# Refining a nanobody against a MerR family regulator

The starting design is a 120-residue nanobody modelled against a MerR family transcriptional regulator from Rhodococcus, whose sequence here may represent just one domain. All structures and effects on binding described here are computational predictions, not experimental measurements.

Target sequence: MRVHHRVHPSAVCRIGQALRFYEQHGLINPARTSGGTRRYSDDDLLRLRRIAELIADGVNLTGIARVLDLEHLNMELASDNARLVEANSRLESDNARLRTD

Starting nanobody: QVQLQESGGGLVQAGGSLRLSCAASGSTSGIALTDWDRQAPGKQRELVATILKSGQELYADSVKGRFTISRDNAKNTVYLQMNSLKPEDTAVYYCNAFVRDSRGDFDDYWGQGTQVTVSS

This is the structural model for those sequences.
Amino acid sequence: MRVHHRVHPSAVCRIGQALRFYEQHGLINPARTSGGTRRYSDDDLLRLRRIAELIADGVNLTGIARVLDLEHLNMELASDNARLVEANSRLESDNARLRTD
Amino acid sequence: QVQLQESGGGLVQAGGSLRLSCAASGSTSGIALTDWDRQAPGKQRELVATILKSGQELYADSVKGRFTISRDNAKNTVYLQMNSLKPEDTAVYYCNAFVRDSRGDFDDYWGQGTQVTVSS
């Protein structure tokens, strides 16, 4: 197979056949309108685009779920680390003031 | 159904600029986001920039500060302004539209690509 894009080289790539699978397995969780229609946020759309990229790279659906979970955890850990660095900086400043009595 | 036509590629010297255009036609109201991707010979495809229907813009780290994605809704056209071009930017640039159909499913449409060559 000659792969020259993240999707099939000459055809429309449809991920709709897997959309219900993704929702059922918690990979996406779109909101609903009052009429029951799915509404996708920007984050949902970016997640769906990321799923399409992983499919093009040859990752199966189970692997996609694991990659998405790991990427989410990595972002949460990076955010937590940033908050802890800031908190430590404040405590260091507070301790310096207390040491001067 | 959505058709995409890229244009604006060509040969340019390092440090130069180009503006790529991606004109969309057909059932364009369902376009949720538009990407620019690129592929250099012998390399894997890489995402360059994204613009969402909301107007949110995203960029690959390698092009931040040099490339700008924008959209003209009246012309159904997405642009990629490429400034401070480098030889490593040489690639075929592809436009992609991620489109929601009437059933609520998503389809992915690609243009044919436009060659950008940056000489040193």

Residues are numbered sequentially along each chain, without an antibody numbering scheme.

The nanobody sits against a target helix bearing D42, L45, L46, L48 and R49. From CDR1, A32 and L33 touch the target's L45, while D35 forms a salt bridge with its R49. From CDR2, L52 and L58 cover the target's L46, and T50 and S54 hydrogen-bond to its R49 and D42, respectively. CDR3 places F98 and F106 against the target's L48 and extends to its V12, G16 and Y40. The framework meets the target near H4 and R6.

Each candidate is built from the best design so far and compared with it.

## 1. D35E

The binder's D35, in CDR1, pairs with the target's R49. Glutamate keeps the charge and adds a methylene group. The candidate ranks about the same, so D35 stays.

E35 retains the salt bridge and packs against R49, and the binder's D108 also pairs with that arginine. However, E35 lies close to the target's negatively charged E53, and repulsion may cancel the gains.

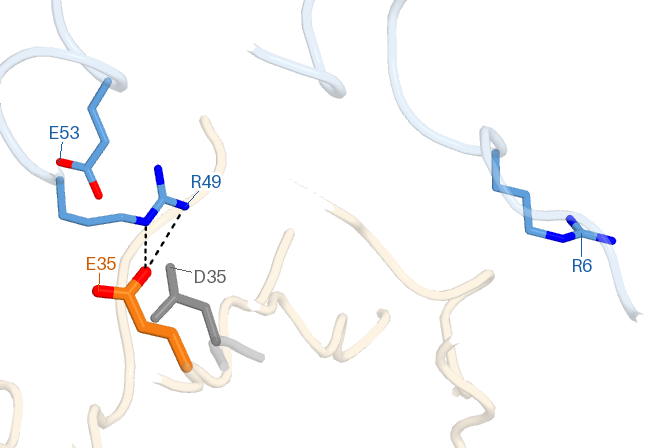
D35E near the target's R6, R49 and E53, with the old side chain gray, the new one orange and target residues blue, as in all the close-ups. Dashes in these pictures mark polar contacts in a single prediction; a bond that most other predictions lack is treated as absent in the text.

## 2. F106R

F106, in the binder's CDR3, rests on the target's Y40, L45 and L48. Replacing it with arginine is computed to be unfavorable, and the mutation is dropped.

The model cannot place this candidate reliably, so its contacts are unknown. A flexible, charged side chain is probably a poor substitute for a flat ring among these largely nonpolar neighbors.

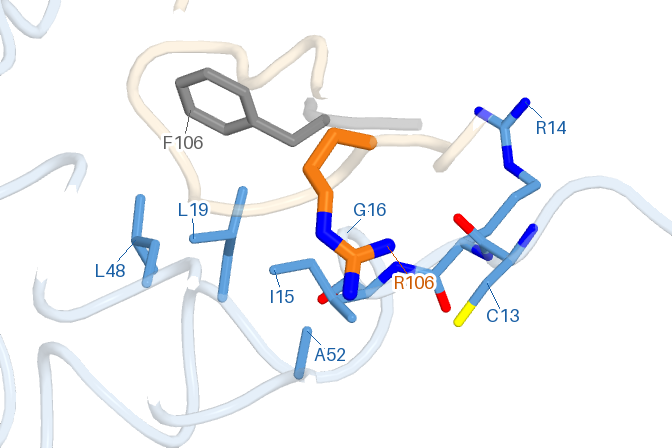
F106R overlaid on the earlier design's pose, with target residues including I15, L19 and L48.

## 3. R100Y

The binder's R100, also in CDR3, hydrogen-bonds to the backbone of the target's R38 and lies against its Y40. With tyrosine here, predicted binding is essentially unchanged, and R100 is retained.

Y100 still touches Y40 but loses the hydrogen bond, and the pose shifts. The binder's R45 gains contact with the target's H4, and its D35 packs on the target's R49, while its F98 and F106 lose some packing. These changes may roughly balance.

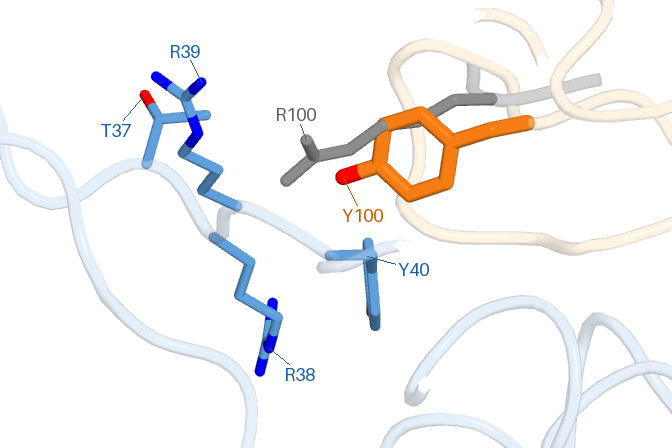
R100Y beside the target's T37, R38, R39 and Y40.

## 4. L58G

L58, in the binder's CDR2, covers the target's L46. Glycine removes the side chain altogether. This candidate is predicted to bind worse and is set aside.

No dependable pose emerges. The likely cost is the loss of leucine-to-leucine packing, although glycine may also loosen the binder's backbone.

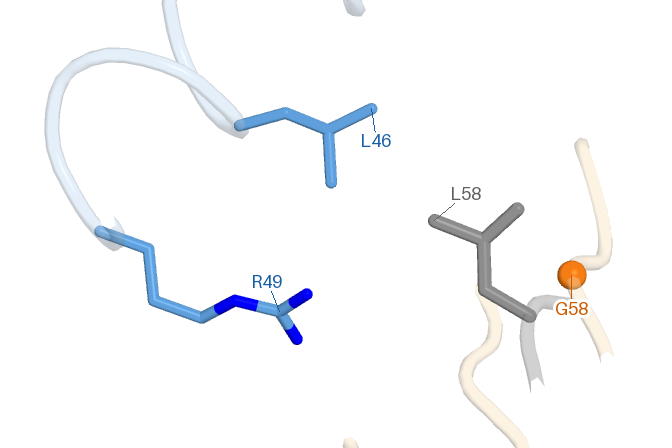
L58G near the target's L46 and R49.

## 5. L52H + L58R + Y109F

In CDR2, the binder's L52 touches the target's D42, L45 and L46, and its L58 shares the contact with L46. Y109, in CDR3, has no consistent partner. Together the three mutations rank worse, and none is kept.

The binding arrangement is uncertain. Putting polar or charged groups in place of two leucines plausibly spoils the nonpolar cover over the target's L46, but the individual effects cannot be separated.

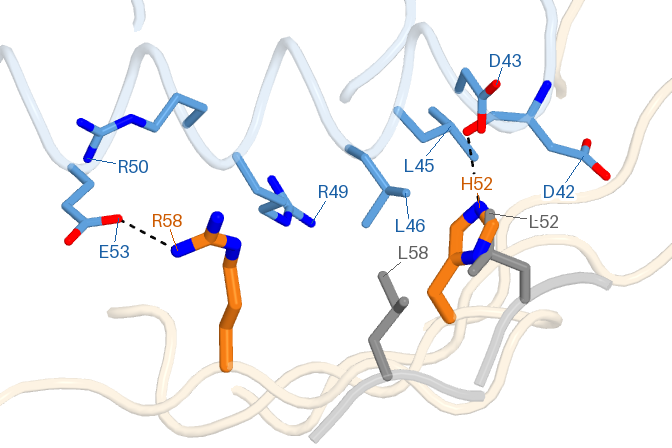
L52H and L58R beside target residues including D42, L45, L46 and R49.

## 6. D101Q

The binder's D101 lies in CDR3 and makes no lasting contact with the target. Exchanging its charge for glutamine's neutral amide is computed to make little difference, so the starting design remains the best so far.

The pose moves, but Q101 finds no regular partner either. This position seems to contribute little to the interface.

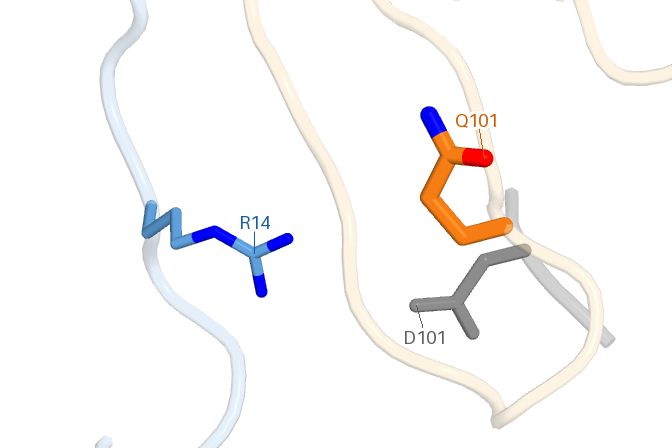
D101Q with the target's R14.

## 7. L33F

L33, in the binder's CDR1, packs against the target's L45 and R49. Phenylalanine is also hydrophobic, but larger and more rigid. The mutation is expected to reduce affinity and is not adopted.

The model gives no trustworthy placement. The ring may be too bulky for the space between the nanobody and the target helix.

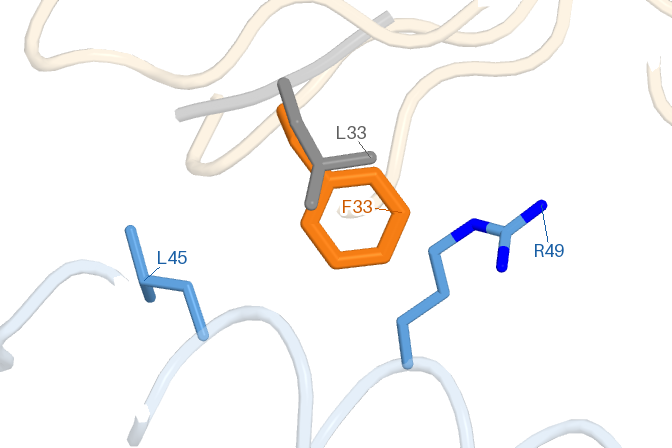
L33F next to the target's L45 and R49.

## 8. L33I

The same binder leucine, touching the target's L45 and R49, now becomes isoleucine, which has the same size but branches closer to the backbone. This candidate ranks better and becomes the best design so far.

The pose adjusts, and I33 reaches the target's L46 while keeping both earlier partners. Taken with L33F, this suggests that shape matters here as well as hydrophobicity, with a compact, branched side chain fitting the helix surface well.

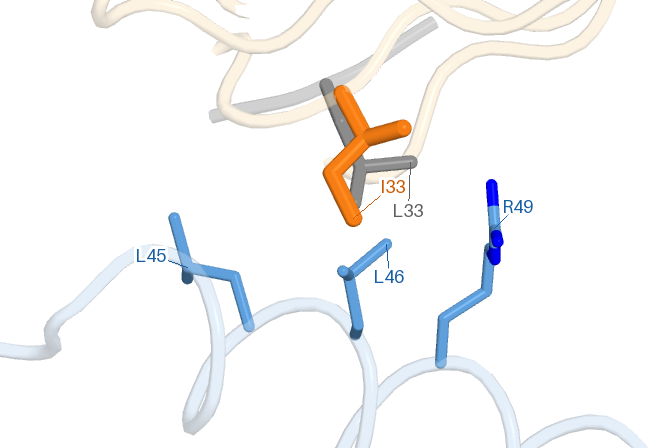
L33I with the target's L45, L46 and R49.

## 9. S54K + R100Y + F106I

The binder's S54 hydrogen-bonds to the target's D42, its R100 engages the target's R38 backbone and Y40, and its F106 lies on the target's Y40, L45 and L48. Changing all three is computed to be strongly unfavorable, so the L33I design stands.

The complex has no well-defined pose. R100Y alone was neutral in the starting design, which casts suspicion on S54K and F106I, though this candidate cannot distinguish between them.

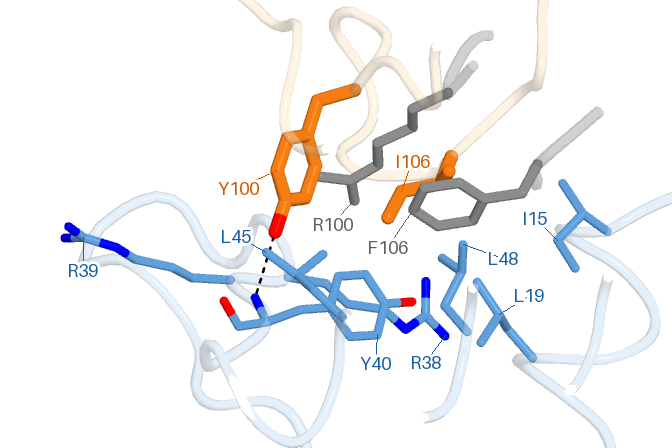
F106I and R100Y among target residues including I15, R38, Y40, L45 and L48.

## 10. F106Y

Tyrosine preserves the ring that the binder's F106 sets against the target's Y40, L45 and L48, adding only a hydroxyl group. The candidate is predicted to bind far worse, and phenylalanine stays.

Without a reliable structure, the cause can only be inferred. The hydroxyl may crowd a snug pocket or be buried without a hydrogen-bonding partner. An aromatic ring alone does not appear sufficient.

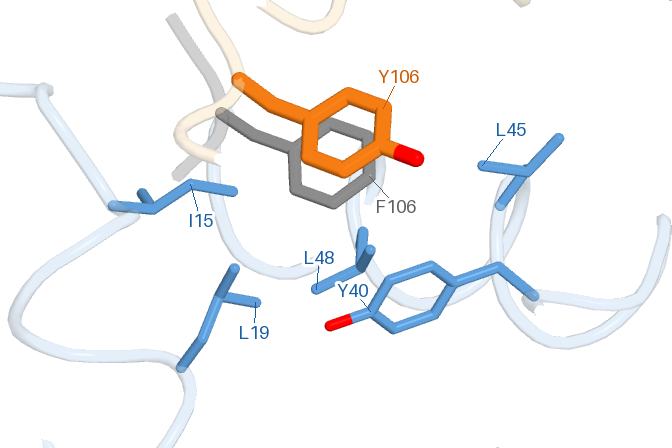
F106Y with the target's I15, L19, Y40, L45 and L48.

## 11. D108Y

D108, in the binder's CDR3, has no stable contact with the target in the best design so far. Tyrosine at this position is expected to enhance affinity, and it is carried forward alongside I33.

In a shifted pose, Y108 packs against the target's R49, A52 and E53, while the binder's L52 loses touch with the target's L45. The ring probably helps by covering an alanine and the hydrocarbon portions of two long, charged side chains. Removing a negative charge near E53 may also contribute.

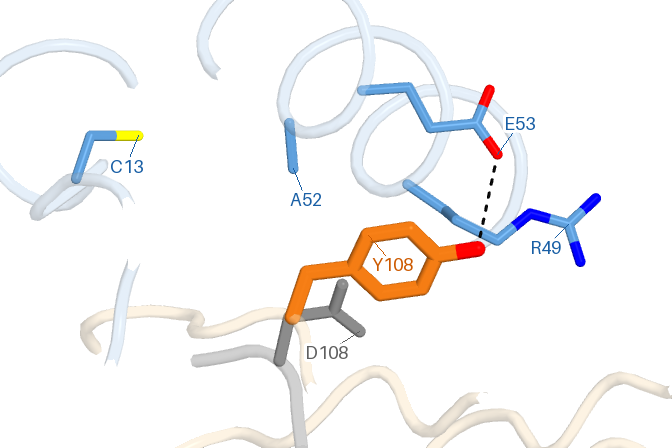
D108Y beside the target's C13, R49, A52 and E53.

## 12. F106L

In the updated design, the binder's F106 is surrounded by the target's I15, L19, Y40, L45 and L48. Leucine offers a smaller nonpolar side chain. It ranks far worse and is discarded.

The model does not settle on a pose. Leucine probably cannot fill the pocket or reproduce the ring's flat surface, so hydrophobicity alone seems insufficient too.

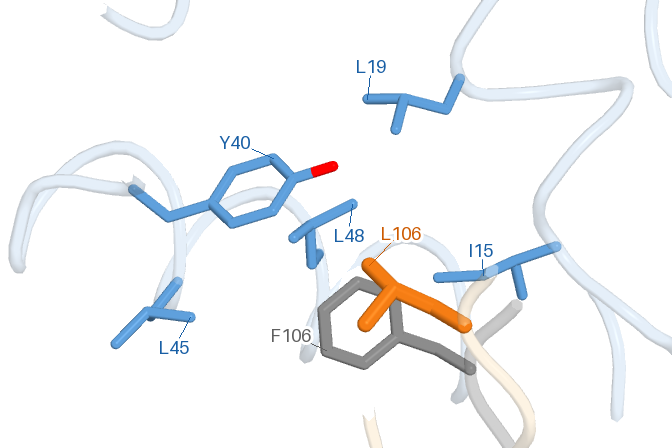
F106L among the target's I15, L19, Y40, L45 and L48.

## 13. L52R + F106L + Y108N

The binder's L52 now touches the target's D42 and L46. Its F106 occupies the pocket between the target's I15, L19, Y40, L45 and L48, and its Y108 covers the target's R49, A52 and E53. Predicted binding is much worse with the three substitutions, and all are rejected.

No contacts can be assigned with confidence. F106L causes a large predicted loss by itself, so this result says little about L52R or Y108N.

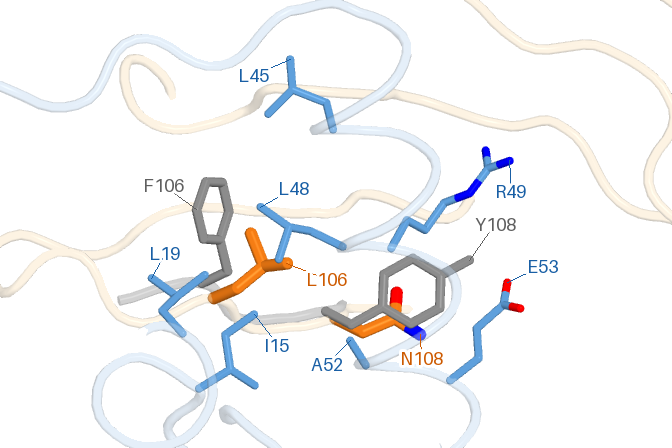
F106L and Y108N overlaid on the earlier design's pose, with target residues including I15, L48, R49 and A52.

## 14. G30S

The binder's G30 sits in CDR1 without any regular target contact. Adding serine's small polar side chain leaves the ranking about level, and glycine is kept.

S30 makes no persistent contact either, presumably because it lies too far from the target.

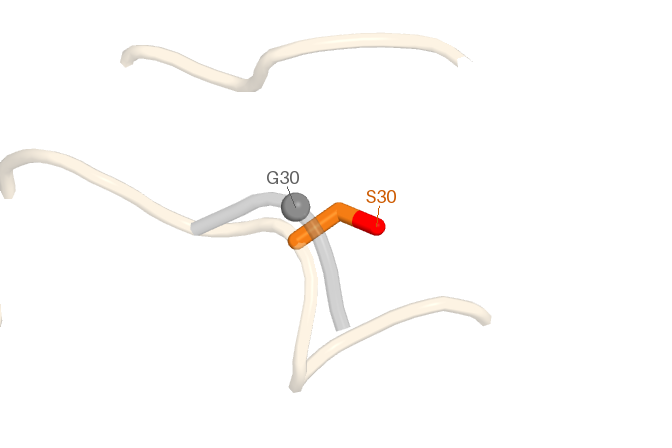
G30S, with no target residue near enough to be drawn.

## 15. D101E

At this stage the binder's D101 only grazes the target's R14. Glutamate extends the reach of the negative charge. The change is computed to be neutral and is not taken forward.

E101 forms no lasting interaction with the target. As with D101Q, there seems to be little to gain or lose here, and a nearby opposite charge does not guarantee a salt bridge.

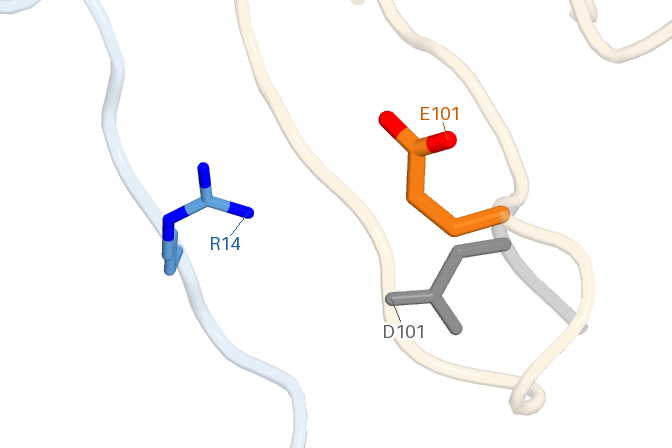
D101E with the target's R14.

## 16. T50I

T50, in the binder's CDR2, hydrogen-bonds to the target's R49. Isoleucine keeps the branched shape but gives up the hydroxyl. The candidate is predicted to bind better, so I50 joins I33 and Y108.

I50 packs against the target's L46 and R49. Elsewhere, the binder's D35 and Y108 lose packing with R49. Its framework D37 gains a salt bridge to the target's R6, although like charges also approach each other: binder D37 and target E53, and binder R45 and target R6. Fuller nonpolar coverage of L46 plausibly outweighs the lost hydrogen bond.

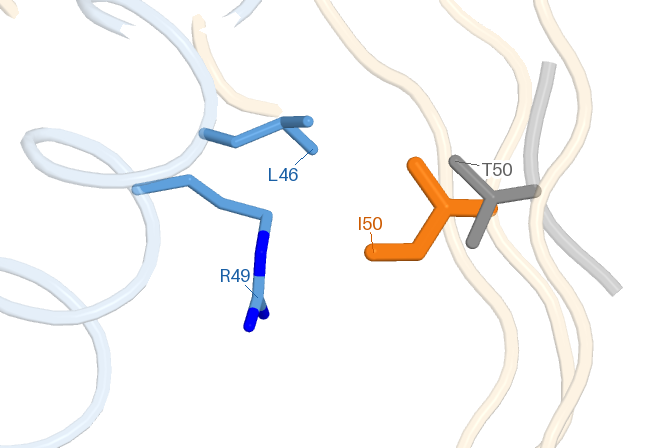
T50I next to the target's L46 and R49.

## 17. F106I

The binder's F106 still packs against the target's I15, L19, Y40, L45 and L48, and now also makes a backbone-to-backbone hydrogen bond with I15. Isoleucine, this time as a lone mutation, is expected to reduce affinity sharply. The best design so far is unchanged.

Again the placement is uncertain. Like leucine, isoleucine probably underfills the pocket, and this mutation could by itself account for the result of candidate 9.

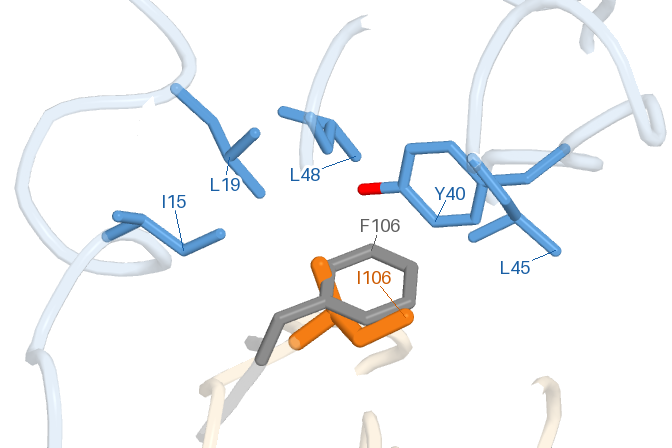
F106I with the target's I15, L19, Y40, L45 and L48.

## 18. F98L + D107Y + Y109I

All three positions belong to the binder's CDR3. F98 touches the target's I15, L48, R49 and A52. D107 lies against the target's V12 and R14, forming a salt bridge with the latter, and Y109 also touches V12. The combination is computed to be favorable and is adopted.

L98 packs on the target's L45 and L48. Y107 stays against the target's V12 and R14 without the salt bridge, and I109 keeps the V12 contact. The binder's L52 and Y108 regain packing with the target's L45 and R49, respectively. Meanwhile, Y108 loses the target's E53, and the binder's D37 and W110 lose their interactions with the target's R6. A smaller residue at 98 may let CDR3 settle more comfortably, but no mutation can be credited individually.

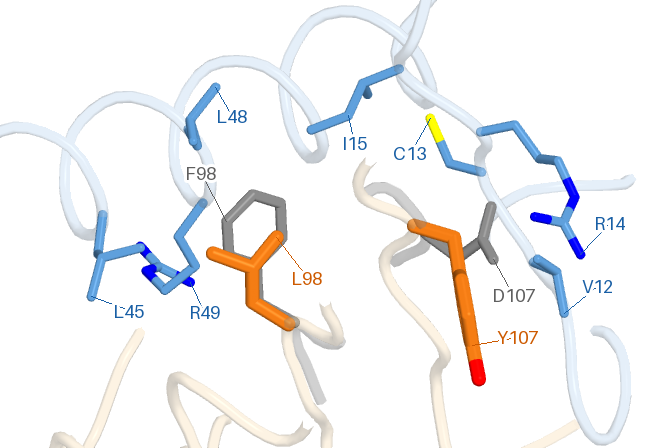
F98L and D107Y with target residues including V12, R14, L45 and L48.

## The resulting design

The best design overall is candidate 18, which carries L33I + T50I + F98L + D107Y + D108Y + Y109I. It ranks far better than the starting nanobody, and its interface is predicted with confidence.

Final nanobody: QVQLQESGGGLVQAGGSLRLSCAASGSTSGIAITDWDRQAPGKQRELVAIILKSGQELYADSVKGRFTISRDNAKNTVYLQMNSLKPEDTAVYYCNALVRDSRGDFYYIWGQGTQVTVSS

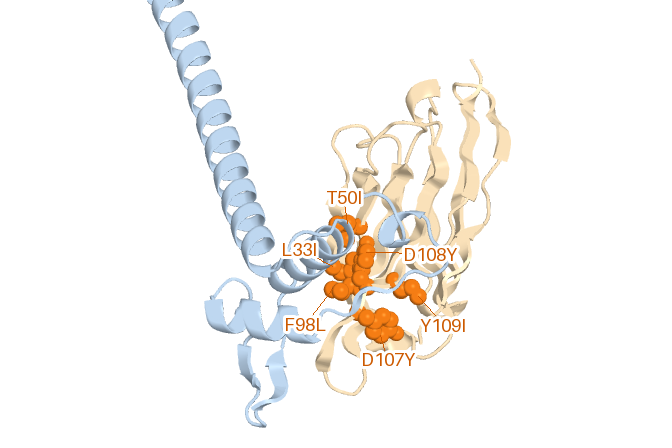
The whole final complex, with the target pale blue, the binder pale orange and side chains that differ from the start shown as orange spheres.

## What this target wants from a binder

Above all, the predictions favor phenylalanine at binder position 106, in the pocket formed by the target's I15, L19, Y40, L45 and L48. Arginine, tyrosine, leucine and isoleucine all rank worse, suggesting a need for a flat, wholly nonpolar ring.

Over the target's L45, L46 and R49, the models prefer branched aliphatic side chains. Isoleucine is favored at binder positions 33 and 50, with leucines retained at 52 and 58. Phenylalanine at 33 and glycine at 58 are best avoided, and polar replacements at 52 and 58 appear only in combinations that rank worse. The target's R49 serves as both a packing surface and a charged partner, pairing with either acidic residue at binder position 35.

In CDR3, tyrosine is favored at 108, against the target's R49 and A52, while L98, Y107 and I109 are supported only as a set. In the final model, the binder's F106, Y108 and W110 also form backbone hydrogen bonds with the target's I15, C13 and A11, respectively, an arrangement likely worth preserving. Binder positions 30, 100 and 101 tolerate the substitutions tried but offer no predicted gain. Overall, the calculations reward well-fitted packing along the target helix, with F106 left in place.